# Side-chain changes in a minibinder against a metal-sensing transcriptional repressor

The starting design is a 66-residue minibinder that lays two helices against a mostly helical surface of a metal-sensing transcriptional repressor from Pseudomonadota. All structures and outcomes here are computed, and none has been tested experimentally.

Target: MAQLQDETARTDLLNRLKRAEGQLRGIQRMVETGESCMDIASQMAAVRKALDSAYVRMTVCFMQQEMQQRFGIEGEKATELDTMLDDVQTLLGKVR

Starting design: SDPLEDELFSLISQAVKNIAKADKADIMLFKTAGGEKAEELEAAVESYTAKADALIDQFMDGLFND

Folding the sequences together gives this model.
């Protein structure tokens, strides 16, 4: 039981990964055609940040899934959990 | 309540508190021109972020080592 089960979260993750793959193919072409190192580094930095954001999103979704599935969190506590996890995603992605 | 649930909930809460401190330090760093104060704020952002990451790792360990 270690897979991400939420269909929306899985689709979002796949789309983020597909976009990153396209960006990496673009970087490969930039290297092949002799684009400047500064331009290549800029695009690499963008891909790195996009992947980190995807990782944080996936981790938060997994934490929410496991807390709800294992403990059946409901009502006020479920709302508090949602708020804390949203904060983790928003703020942690910002400072990393 | 289940002790594991309480522990895991507490770990998330602590992670949020540390991330909030990192965010506050990062905002202050953005307003800082440099020097010793900027270095202190950079270290604070790194320290609070690392603490939050460690707490998230503990959360994940708690789930899989139950």
């Amino acid at each position: 039981m270690a897979q991400l089960q939420d269909e929306t979260a899985r689709t979002d993750l796949l789309n983020r990964l597909k976009r990153a793959e396209g960006q990496l193919r673009g970087i490969q072409r930039m290297v092949e055609t002799g684009e400047s190192c500064m331009d290549i580094a800029s695009q690499m930095a963008a891909v790195r940040k996009a992947l980190d954001s995807a990782y944080v999103r996936m981790t938060v979704c997994f934490m929410q899934q496991e807390m709800q599935q294992r403990f059946g969190i409901e009502g006020e506590k479920a709302t508090e959990l949602d708020t804390m996890l949203d904060d983790v995603q928003t703020l942690l992605g910002k400072v990393r | 309540s289940d002790p594991l649930e309480d522990e895991l909930f507490s770990l998330i809460s602590q992670a949020v508190k540390n991330i909030a401190k990192a965010d506050k330090a990062d905002i202050m760093l953005f307003k800082t021109a440099g020097g010793e104060k900027a270095e202190e704020l950079e270290a604070a952002v790194e320290s609070y972020t690392a603490k939050a990451d460690a707490l998230i790792d503990q959360f994940m360990d708690g789930l899989f080592n139950d």

The binder's first helix sets L8, F9, I12, V16 and I19 along a largely hydrophobic strip that includes target M67, F71, L81, M84, V88 and L91. Its second helix brings F59, M60, L63 and F64 against the target stretch from F62 to R70. Acidic binder residues form salt bridges with target R70, K77, K94 and R96.

Every change is in the binder. Each variant is built from and compared with the baseline, the best design so far.

## D66L

Problem: Is D66L a predicted gain, loss or wash?

Solution: A wash. The binder's last residue trades its salt bridge to target R70 for a glancing leucine contact, suggesting that the bridge is dispensable. The baseline stays.

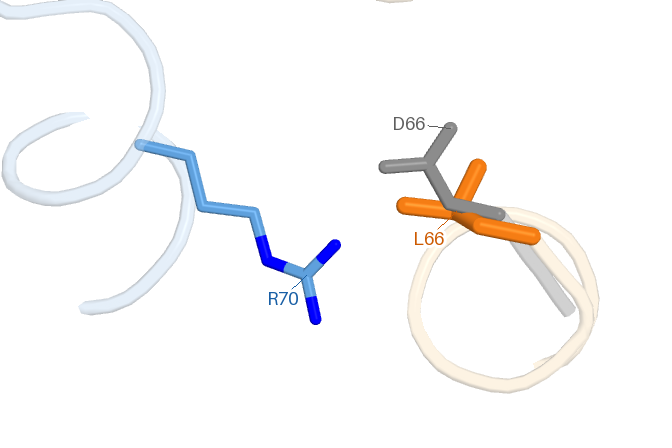
D66L beside target R70, with the old side chain gray, the new one orange and the target blue. In every panel, a dashed line is a polar contact in that particular model; the text follows the consensus of the predictions, so the two can differ.

## D2M/F9L/L63F

Problem: Does D2M/F9L/L63F sacrifice predicted binding strength?

Solution: Yes, a great deal, and the changes are dropped. In the baseline, binder D2 touches target F71, binder F9 nestles among target M67, K77, E80, L81 and M84, and binder L63 meets target E66 and R70. The variant cannot be placed reliably, and no single change can be blamed.

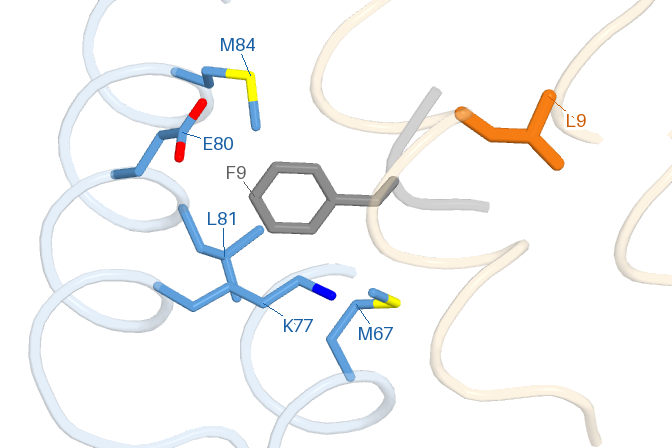
F9L overlaid on the baseline pose, with target M67, K77, E80, L81 and M84.

## F59G

Problem: Is F59G expected to leave the target bound more firmly?

Solution: No, far less firmly. Binder F59, in the second helix, rests against target M63 and M67, whereas the glycine variant finds no dependable position. Glycine removes the side chain and tends to loosen helices, and either effect could be responsible. The baseline stays.

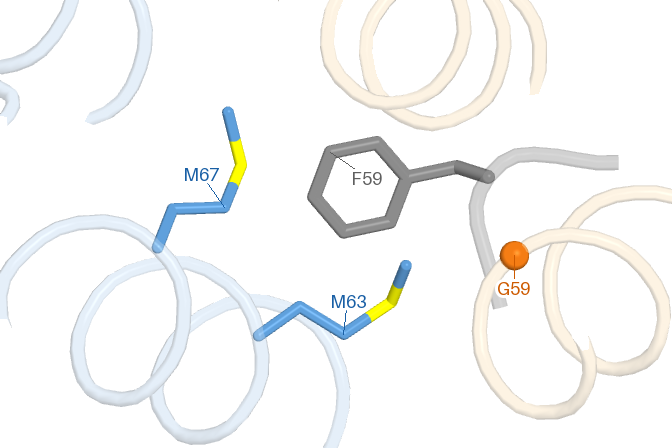
F59G beside target M63 and M67.

## L4I/D6Q/L63K

Problem: Imagine a binder differing from the baseline only by L4I/D6Q/L63K. How does its predicted affinity compare?

Solution: It is much lower, so the baseline stays. Binder L4 originally touches target F71, binder D6 pairs with target K77, and binder L63 lies against target E66 and R70. The new contacts are uncertain. Lysine might repel target R70, but the other changes could matter as much.

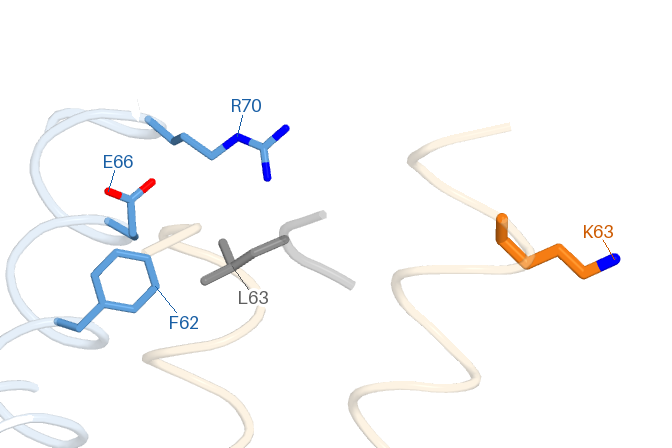
L63K overlaid on the baseline pose, with target F62, E66 and R70.

## F9V

Problem: True or false: with F9V, the design is predicted to bind less well than the baseline.

Solution: True, and F9 is retained. Its ring reaches from the first helix to target M67, K77, E80, L81 and M84. Short, branched valine probably cannot fill that space, although the variant's placement is too uncertain to confirm this.

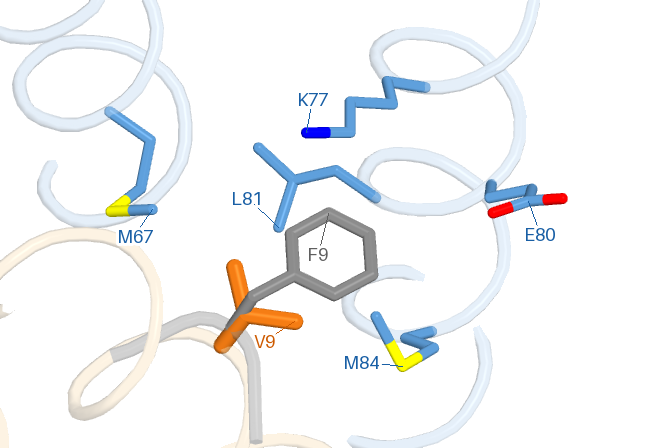
F9V among target M67, K77, E80, L81 and M84.

## D66E

Problem: If we make D66E, do we lose predicted affinity?

Solution: Yes, it falls sharply, and the change is dropped. Glutamate keeps the charge that pairs with target R70 and adds just one methylene, yet no convincing complex emerges. Since leucine is tolerated here, the contacts do not explain this result.

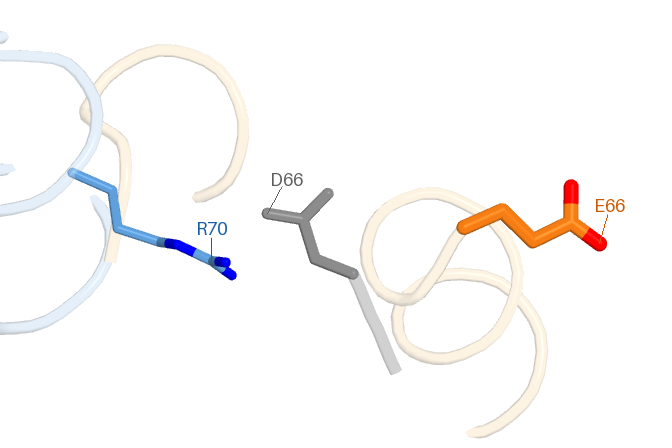
D66E overlaid on the baseline pose, with target R70.

## V16Y/L63Y/D66Q

Problem: A quick check on V16Y/L63Y/D66Q: predicted gain, loss or wash?

Solution: A large loss, so the baseline stays. Binder V16 normally sits against target M84 and D87, while binder L63 and D66 both engage target R70. The variant has no trustworthy arrangement. Bulky tyrosines may crowd the interface, but the changes are not tested separately.

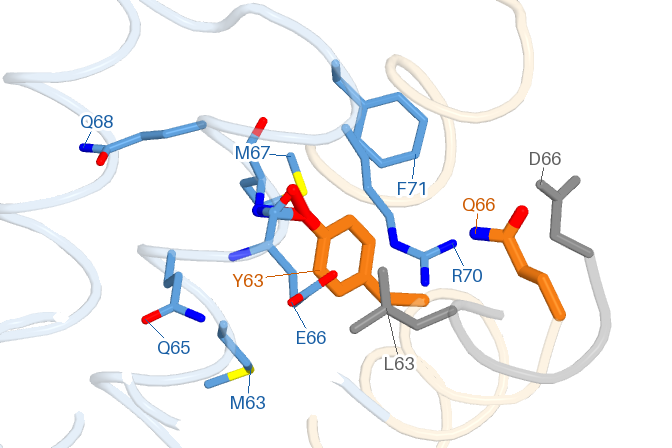
L63Y and D66Q near target M63, E66, M67, R70 and F71.

## F59V

Problem: Does F59V sacrifice modelled binding strength?

Solution: No, modelled strength improves, and F59V joins the baseline. Valine keeps the contact with target M63 but gives up target M67. Binder I12 switches from target M63 to M67, and binder M60 gains target T59 and M63. Given the glycine result, this position seems to need a hydrophobic side chain, with a compact one letting its neighbours settle closer.

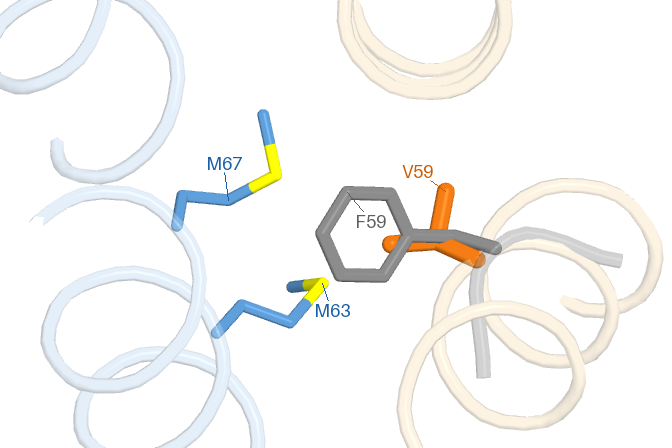
F59V beside target M63 and M67.

## I19L

Problem: Would you expect I19L to leave the target bound more firmly than the baseline does?

Solution: Yes, more firmly in the prediction, and I19L is carried forward. Both side chains reach from the first helix to target V88, L91 and L92. Meanwhile, binder I12 loses target M67, and binder D23 loses its salt bridge to target K94. Leucine's shape or greater preference for helices may help, but the contacts alone do not explain the gain.

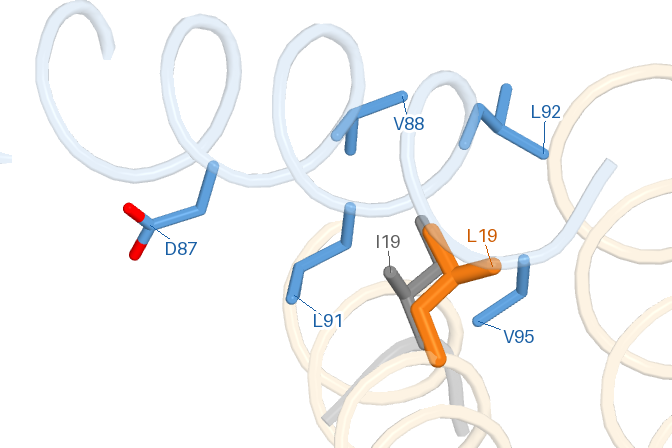
I19L among target D87, V88, L91, L92 and V95.

## E5M

Problem: Picture the baseline with only E5M added. How does its computed affinity compare?

Solution: It is roughly unchanged, so binder E5 stays. Methionine keeps the contact with target F71 and replaces the salt bridge to target K77 with packing against target I73 and K77. The added nonpolar contact may offset the lost charge pair.

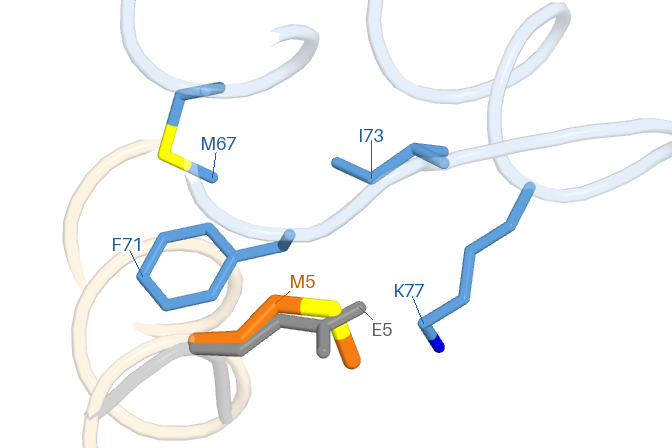
E5M near target M67, F71, I73 and K77.

## D26K/G62A/D66N

Problem: True or false: D26K/G62A/D66N weakens predicted binding.

Solution: False; predicted binding improves, and all three enter the baseline. Binder D26 only grazes target K94, whereas K26 hydrogen-bonds to that residue's backbone. Binder N66 replaces the salt bridge to target R70 with a backbone hydrogen bond, and binder I12 regains target M67. Binder A62, like the glycine before it, hardly meets target R70 but may steady the second helix. The credit belongs to the set.

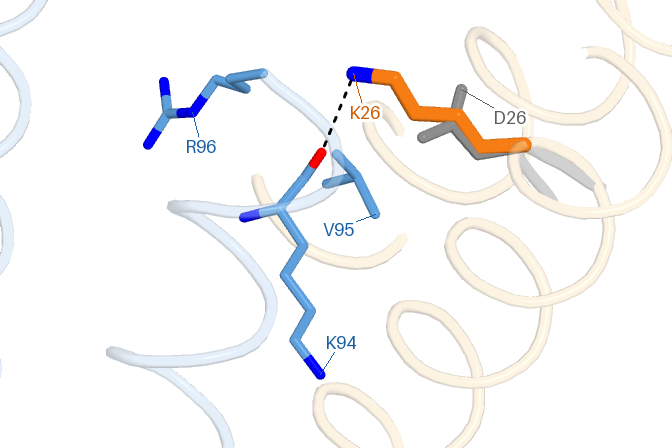
D26K beside target K94, V95 and R96.

## F64I

Problem: If we make F64I, does modelled affinity fall?

Solution: No, it holds about level. Near the end of the second helix, isoleucine still lies against target F62 and also reaches target M1. An aromatic ring appears unnecessary here, but with no clear gain, binder F64 stays.

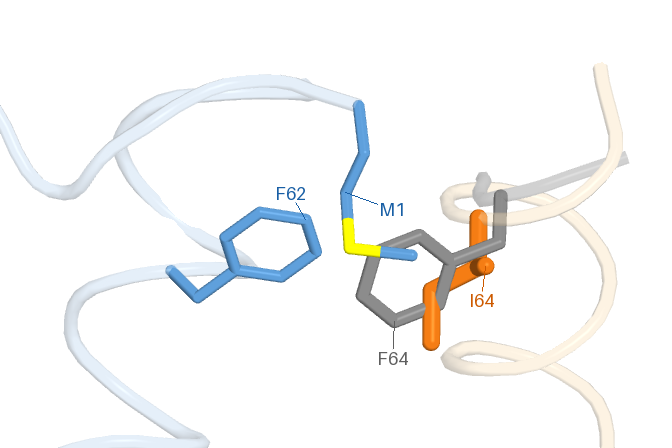
F64I beside target M1 and F62.

## E5K/D6K/F64L

Problem: Gain, loss or wash: what is predicted for E5K/D6K/F64L?

Solution: A wash, and the baseline stays. Both salt bridges to target K77 vanish. Binder K5 still touches target F71, binder D2 no longer does, and binder K6 has no lasting partner. Binder L64 keeps the contact with target F62. These charge pairs seem to add little, unless F64L masks their loss.

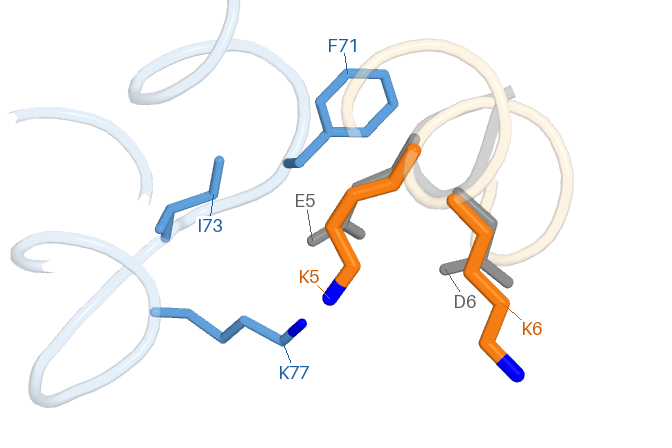
E5K and D6K near target F71, I73 and K77.

## A20N

Problem: Does A20N cost any predicted binding strength?

Solution: No, it is about the same. Alanine and asparagine both merely brush target L91, which probably explains why this first-helix position accepts a polar group. Binder F64 picks up target M1, but the baseline stays.

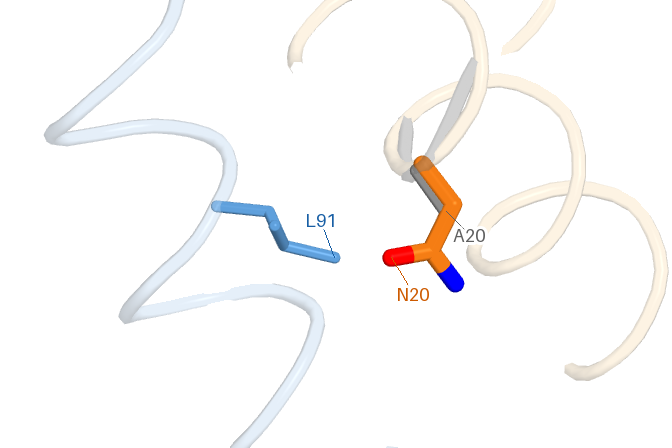
A20N beside target L91.

## D23E

Problem: Is the target expected to be held more firmly with D23E?

Solution: No, far less firmly, so the change is dropped. Binder D23 rests against target L91, whereas glutamate finds no stable partner. Far along the interface, binder L63 also loses target M67, hinting at a wider shift. The charge is the same, so side-chain length may be what matters.

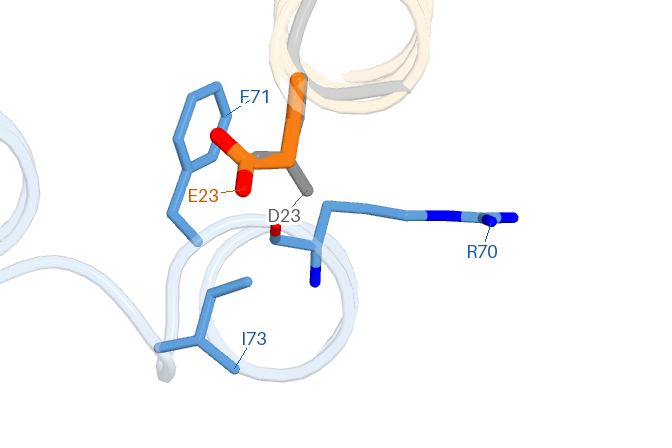
D23E with the baseline binder overlaid on the variant's pose, showing target R70, F71 and I73.

## D53E

Problem: Suppose the only change is D53E. How does predicted affinity compare with the baseline's?

Solution: It is comparable, and binder D53 stays. Either acid forms a salt bridge from the second helix to target R96, whose long side chain and position at the chain's end may accommodate the extra length.

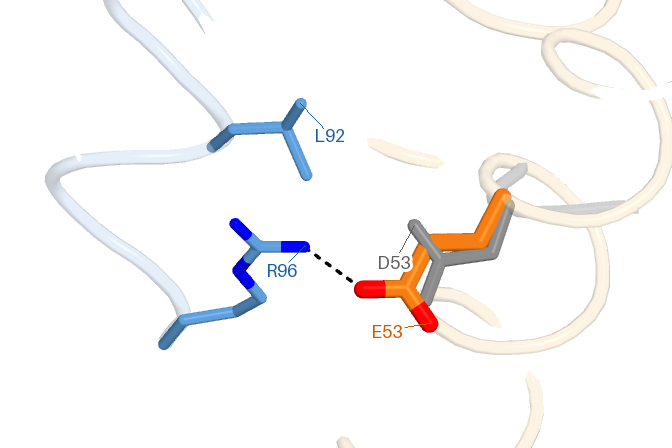
D53E beside target L92 and R96.

## The best design and what the target favors

The best design carries I19L/D26K/F59V/G62A/D66N. It is predicted to bind far better than the starting design, and its interface is modelled with confidence.

Final design: SDPLEDELFSLISQAVKNLAKADKAKIMLFKTAGGEKAEELEAAVESYTAKADALIDQVMDALFNN

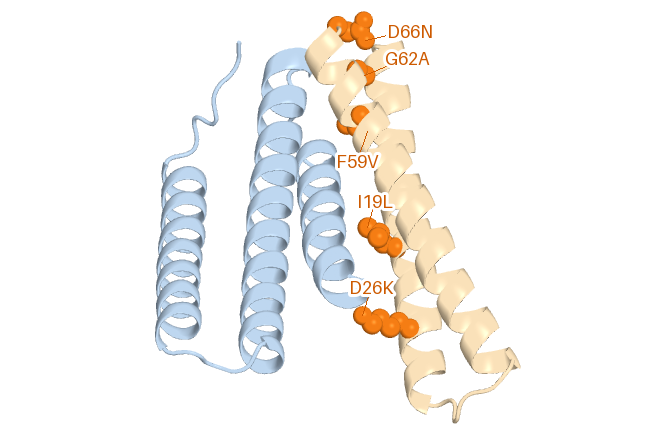
The final complex, with the target pale blue, the binder pale orange and side chains that differ from the start as orange spheres.

The predictions favor a hydrophobic face with well-matched side-chain sizes. On the binder's first helix, that means phenylalanine at 9 against target M67, L81 and M84, and leucine at 19 against target V88, L91 and L92, with binder L8, I12 and V16 filling out the strip. On the second helix, they favor compact valine at 59 against target M63 and accept several hydrophobic residues at 64. Leucine is the cautious choice at binder 63, although its replacements appear only alongside other changes.

Around this core, the predictions favor aspartate at binder 23 and the K26/A62/N66 combination, and accept either acid at 53. The salt bridges to target K77 and R70 appear negotiable. The binder changes to avoid are valine at 9, glycine at 59, and the seemingly conservative swap to glutamate at 23 or 66.